User: The target is the archaeal large ribosomal subunit protein uL30.

Target sequence: MAYAVIRIRGRVGVRRDIADTLKMLRLHKVNHCVIIPETETFKGMLQKVKDYVTWGEIDKDTLVKLILKRGRLPGNKKVNPEIIKELTGMDVEELAEKIINGEIKLKETPLKPVFRLHPPRKGFERGGIKKPFSVGGALGYRGEKINELLEKMM

Starting binder: DKMAEVLRLFKRYMSADEMEELEELAEELSDEEFEELLEVYREMAKEDEEDEDSDEAEYFVRNFFWVLKNRGRRGVRIFLRALRQ

Folding the sequences together gives this model.
């Protein structure tokens, strides 16, 4: 299974160890999103940065949409189903499925491994970007609710 | 030699094992394709110099390697064409 991880808080006042972890995840800017495998190593990294990101399990349908709307080649060149098929030998649905099940890592494809998202339509949760999702805020683990947030940000 | 220059520049983004594989696979590419790779790489590296949060050269090199490995020379031609649109 795979996590989608979205950075939602900026770099001001970030401790060095947290900043280093965000850099290792390639989450350089607010509203950037990465797809990572659900491993114990990545879970540890997410706990380190939990006050700056939100994450959860991305489903296939959402990842397909994300690739088509926000997928980019180096130089921020847009993609379409035809170029994805030509470059990968797979249609978008097959590519998304293999990324989610761990057969292929997004960072080992012709796509840039980071998605640049828009701010969410109608904003984040009313608790704000400084409280965890469990108490009505935007931060941390949100499970399958990550898919609803991604829909508002693509 | 354009191939040698490409391999020297791309080395910093790749492991020793990946580099060995790249050296073998790259033999099928033409001098013209290596010239195109150099042109694109230099554009991406220049962008990275202008923005400290930019990793475009690394993404280009690693994505090129994947395409060459999985789709061969034809895939590389498609990839380079897509990057020039």

Reply: All structures and binding effects discussed here are computed, and none is measured.

User: In the binder's helix 4, D55 pairs with target R26 and hydrogen-bonds to H28, while W66 lies against target T88 and E108 to P110. What is the expected effect of D55H+W66Y?

Reply: It is expected to enhance binding, making this the best design so far. H55 gives up the salt bridge but both hydrogen-bonds to and rests against target H28. Y66 touches only target E108. Neither substitution can be credited separately.

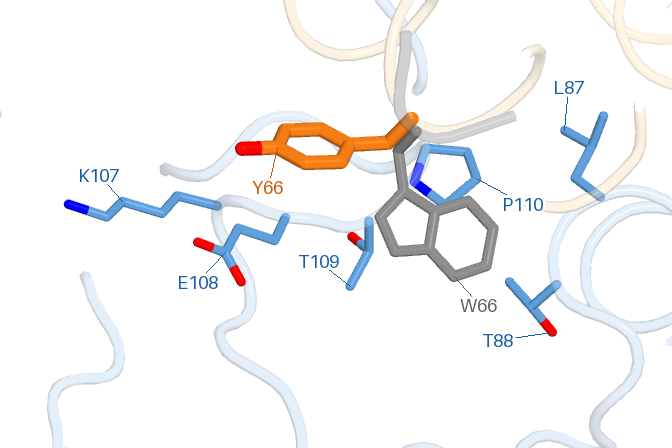
W66Y near target T88 and E108 to P110, with the old side chain gray, the new one orange and target residues blue. Dashes in these pictures mark polar contacts in a single prediction; a bond that most other predictions lack is treated as absent in the text.

User: Also in helix 4, N63 touches target P74 and bonds to the P110 and L111 backbone; R71 touches target L87 and bonds to the E86 backbone. Is binding gained or reduced with N63Q+R71Q?

Reply: Reduced, in the prediction. Q63 shifts one hydrogen bond from target P110 to T109, and Q71 loses the E86 bond, perhaps for lack of reach.

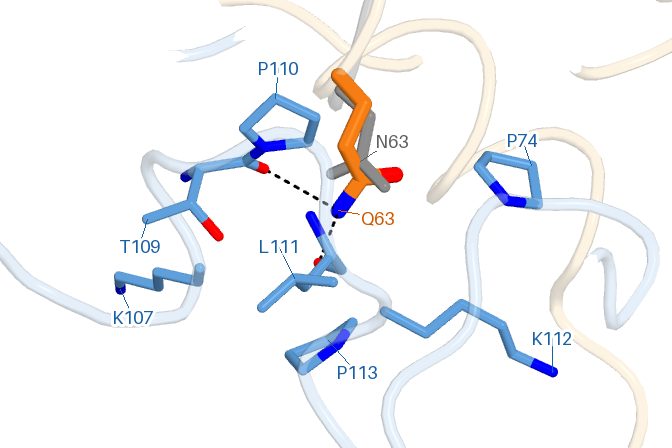
N63Q beside target P74 and T109 to L111.

User: Binder V67 touches target P110, L83 in helix 5 meets L73 and P74, and terminal Q85 grazes K77. V67P+L83M+Q85F: gain, loss or wash?

Reply: A large predicted loss, with no reliable binding arrangement. Proline lacks a backbone NH and may disrupt helix 4.

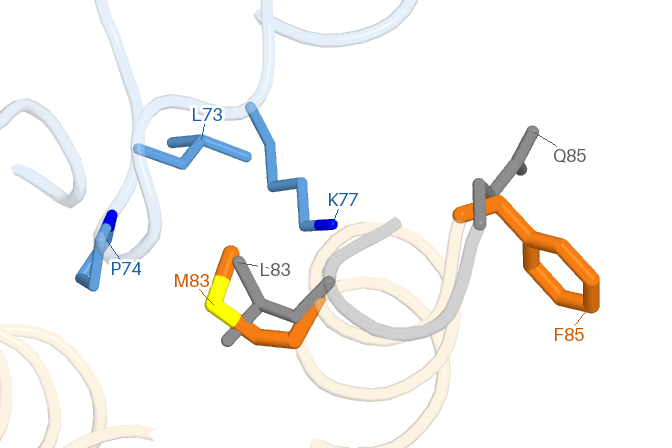
L83M and Q85F with target L73, P74 and K77.

User: Binder E56 bonds to the target's G75 backbone and pairs with K112 and R116; H55 holds target H28, and R71 holds E86 and L87. Is H55Q+E56S+R71K an improvement or a regression?

Reply: A large predicted regression, and the model cannot place the binder with confidence. Removing the acid from a basic patch is one plausible cause.

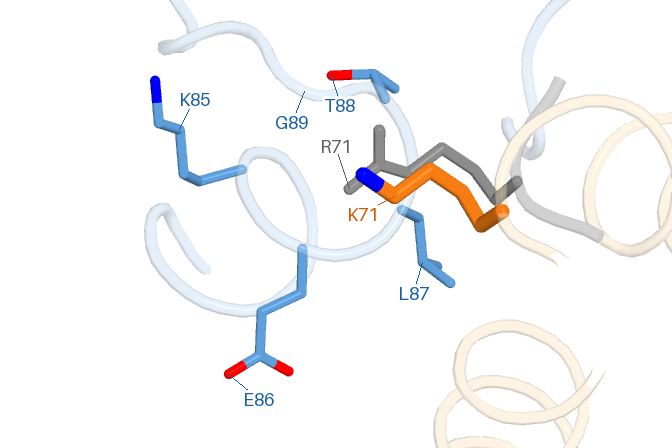
R71K near target E86 and L87.

User: With binder E56 in those salt bridges and Y66 against target E108, what should E56R+Y66D do?

Reply: It is expected to diminish binding greatly, leaving no dependable pose. Both may bring repulsion: arginine near target K112 and R116, aspartate near E108.

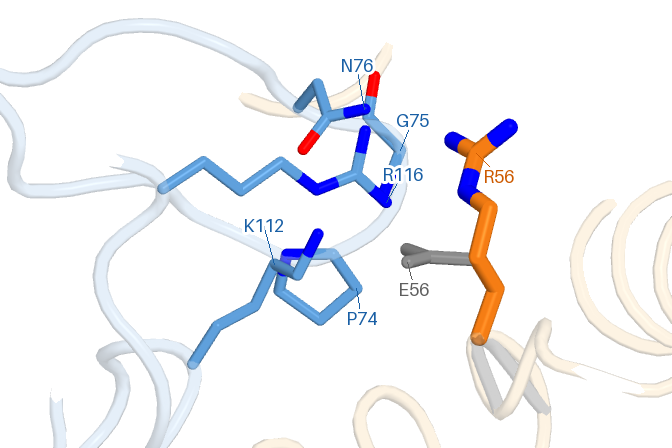
E56R, laid onto the earlier design's pose, near target G75, K112 and R116.

User: E58, in helix 4, forms a salt bridge with target R26. Does E58D gain or reduce binding?

Reply: It reduces predicted binding. The bridge survives, but binder M44 loses touch with target G75. The shorter acid may need a less favorable fit to reach R26.

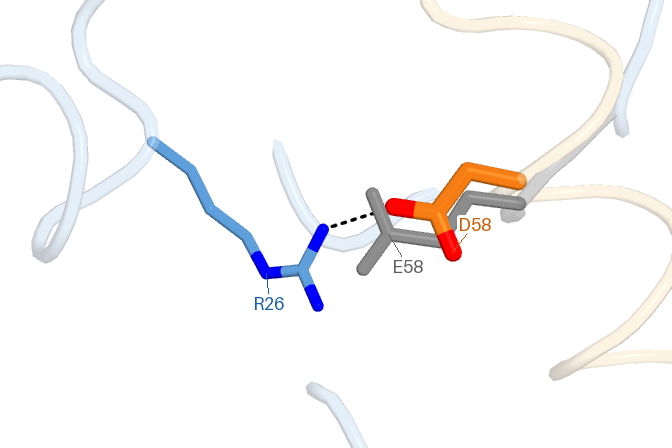
E58D and target R26.

User: Binder N63 sits against target P74 and P110, bonding to the P110 and L111 backbone. Gain, loss or wash for N63S?

Reply: A computed gain, and it carries forward. S63 keeps both proline contacts and the P110 bond, while binder Y59 now reaches target R26 and P74. The smaller side chain probably lets the helix settle better.

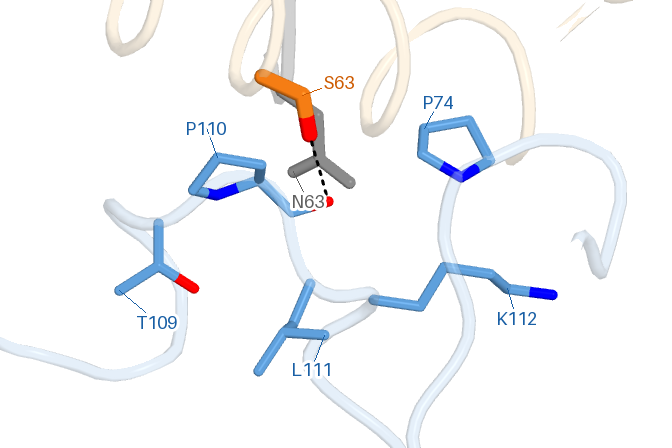
N63S beside target P74 and P110.

User: The backbone of binder Q85 bonds to target K77. Does Q85R improve on the best design so far, or regress?

Reply: Neither; it is predicted to perform on par and is not kept. R85 adds a bond to the target's K78 backbone, possibly worth little at a flexible chain end.

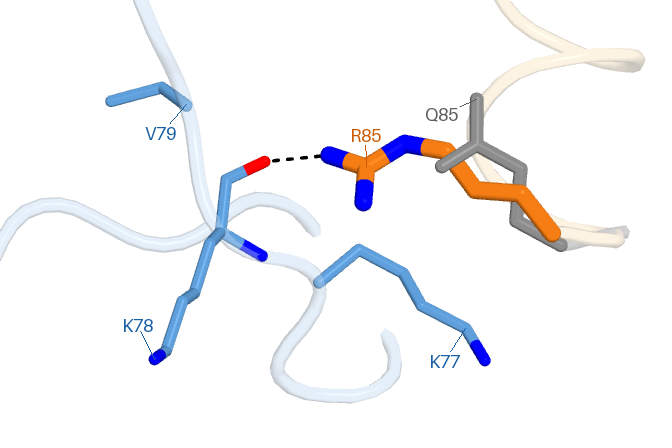
Q85R near target K77 and K78.

User: In helix 4, F60 touches target P74, V67 touches L87 and P110, and R71 spans E86 to G89. What is expected of F60Y+V67F+R71D?

Reply: Much weaker predicted binding. Y60 and F67 keep their partners, but D71 loses steady contact and binder Y59 releases target R26 and P74. A short acid probably suits the E86 region poorly, though the bulkier rings may contribute.

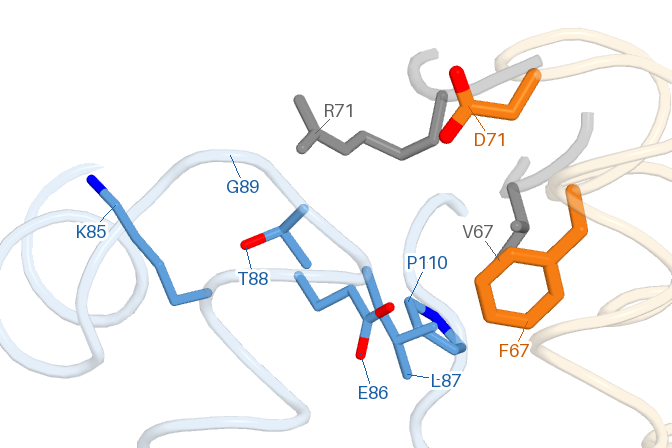
R71D and V67F near target E86, L87 and P110.

User: Binder E28, in helix 2, has no lasting target contact; in helix 5, A82 touches target I83, and L83 touches L73 and P74. Gained or reduced with E28Q+A82I+L83M?

Reply: Gained, by prediction, and all three stay. I82 and M83 each add target K77, perhaps covering its aliphatic stem, though a few contacts elsewhere lapse. Q28 stays off the interface. L83M is evidently tolerable here, which casts suspicion on its earlier companions, V67P and Q85F.

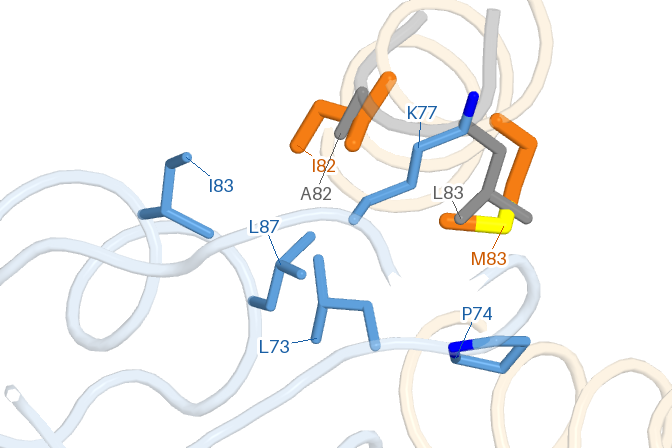
L83M and A82I against target L73, P74, K77 and I83.

User: Along helix 4, S63 meets target P74 and P110, V67 meets L87, and N70 has no steady partner. S63Q+V67I+N70R: gain, loss or wash?

Reply: A large modelled loss. Q63 adds a bond to target L111, I67 reaches P110 and R70 bonds to T88, yet binder Y59 loses target R26 and P74. The added bulk may unseat the helix.

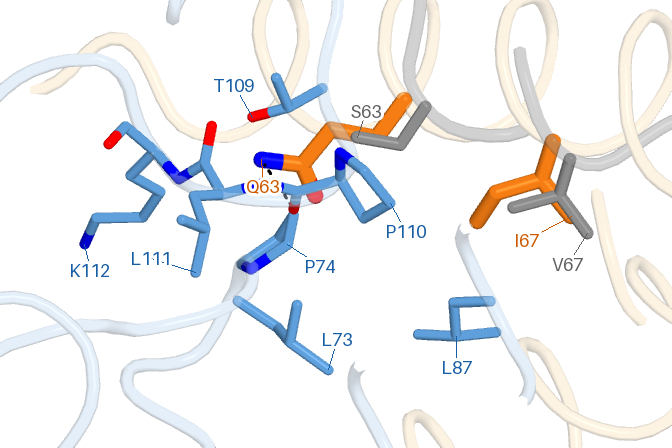
S63Q and V67I near target P74, L87 and P110.

User: F65 is in helix 4 but has no consistent target contact. Is F65L an improvement or a regression?

Reply: Neither in the prediction, so F65 stays. Leucine also misses the target, which probably explains the tie.

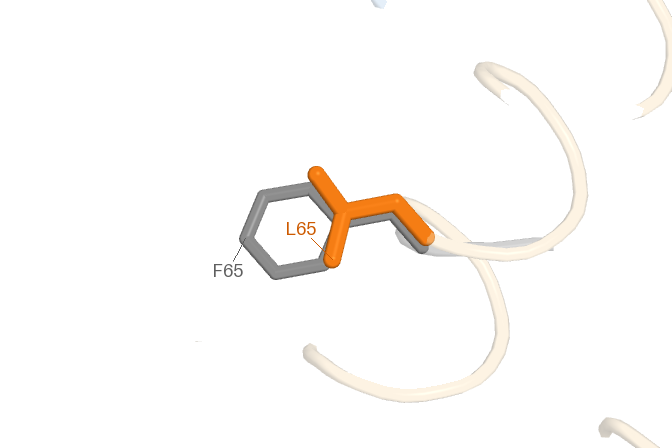
F65L, with no target residue close enough to draw.

User: Binder loop residue D53 pairs with target R11 and touches H28. Y59 bonds to target R26 and touches P74, K112 and P113. Binder G75, in helix 5, brushes target L87. What should D53F+Y59H+G75I do?

Reply: It is expected to have little effect and is set aside. F53 trades the salt bridge for packing, H59 trades target R26 for backbone bonds along P110 to K112, and I75 meets target E86 and L87. Gains and losses may cancel.

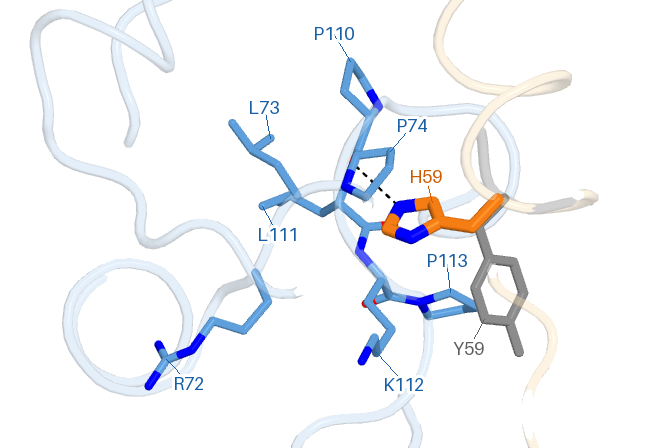
Y59H near target P74 and P110 to K112.

User: Binder H55 now only skims target R26 and H28, and F60 skims P74, while Y59 links R26 with P74, K112 and P113. Gained or reduced with H55W+Y59W+F60V?

Reply: Sharply reduced, in the model. Both tryptophans pack widely and V60 touches target P74, but the bond from binder position 59 to R26 goes, as do the salt bridges of binder D53 and E56. The large rings may displace these polar pairs.

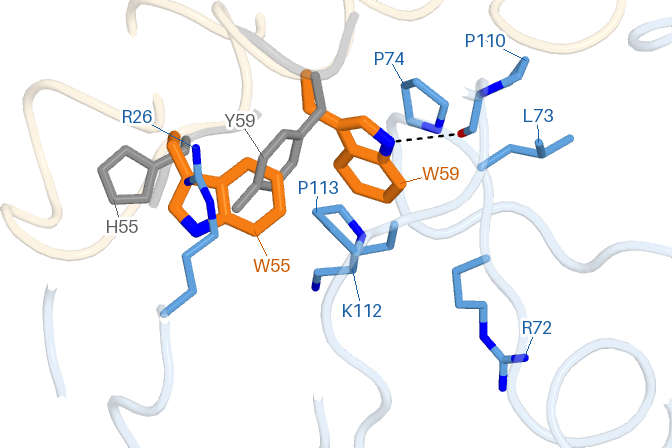
Y59W and H55W near target R26, P74 and K112.

User: Binder S63 nestles against target P74 and P110, bonding to the latter's backbone. Gain, loss or wash with S63P?

Reply: A large predicted loss. P63 touches both prolines but cannot donate the hydrogen bond, and binder E56 loses its bond to target G75. Mid-helix distortion is likely too.

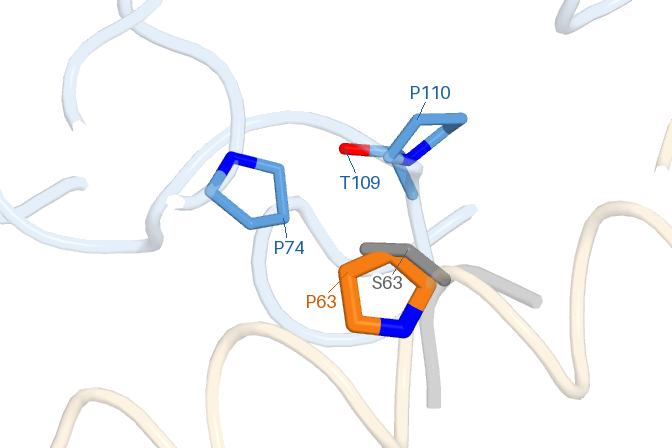
S63P beside target P74 and P110.

User: Binder M3, E27 and E47, in helices 1, 2 and 3 respectively, all lack steady target contacts. Is M3R+E27K+E47M an improvement or a regression?

Reply: A predicted improvement, and the new best design so far. M47 rests on target G75, and binder H55 engages target R26 and H28. R3 and K27 remain off the interface. The added nonpolar cover may help, but its share is unknown.

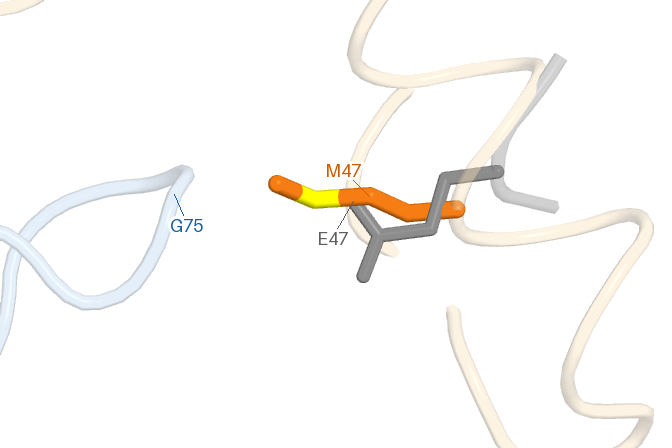
E47M beside target G75.

User: In helix 3, M44 covers target P74 and G75; binder E56 bonds to that glycine's backbone and pairs with target K112. What is expected from M44V+E56I?

Reply: It is expected to diminish binding greatly. V44 loses contact, probably being too short, and I56 only grazes target P74 and G75, unable to make either polar interaction.

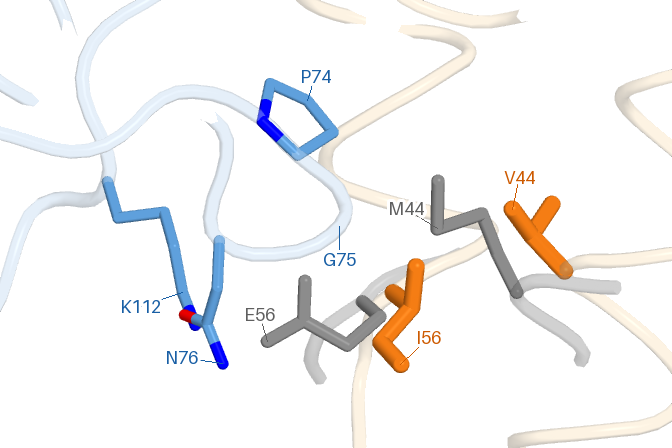
E56I and M44V near target P74, G75 and K112.

User: Binder H55 holds target R26 and H28; Y59 holds R26, P74, K112 and P113; Y66 covers T88 and E108 to P110. Gained or reduced with H55L+Y59W+Y66W?

Reply: Greatly reduced, by prediction. W59 spreads along target P110 to P113 and W66 bonds to the E108 backbone, but L55 loses H28, and binder D53 and E58 lose their salt bridges. As before, tryptophan at 59 may pull the binder from the polar patch.

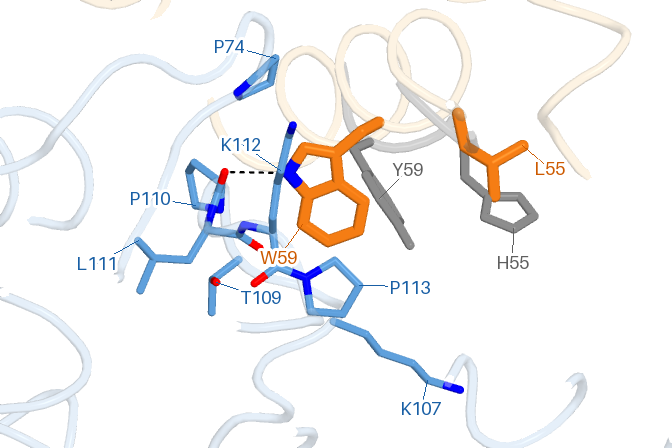
Y59W and H55L, with target P74 and P110 to P113.

User: Which design is best overall, and what does this target want?

Reply: The best combines M3R+E27K+E28Q+E47M+D55H+N63S+W66Y+A82I+L83M. Its modelled interface is confident, and its predicted binding is far better than the starting binder's.

Final sequence: DKRAEVLRLFKRYMSADEMEELEELAKQLSDEEFEELLEVYREMAKMDEEDEDSHEAEYFVRSFFYVLKNRGRRGVRIFLRIMRQ

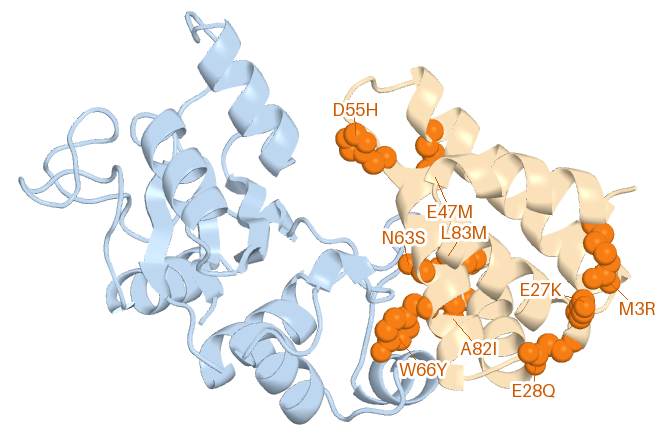
The final complex, with target pale blue, binder pale orange and changed side chains as orange spheres.

The predictions favor an intact helix 4 with a small hydrogen-bond donor, serine, at 63 against target P74 and P110. They favor glutamates at binder 56 and 58 for target K112 and R26, H55 for target H28, Y59 linking target R26 and P74, and R71 reaching the target's E86 backbone. Nonpolar binder M44, M47, F60, V67, I82 and M83 cover the target's L73 to K77 loop, I83 and L87, while Y66 covers T88 and E108 to P110.

They disfavor proline in helix 4 and a shorter acid at 58. Variants that replace E56 or R71, or carry Q63 or W59, also fare worse, though always alongside other substitutions. Extra packing is not predicted to help when several polar interactions are lost with it.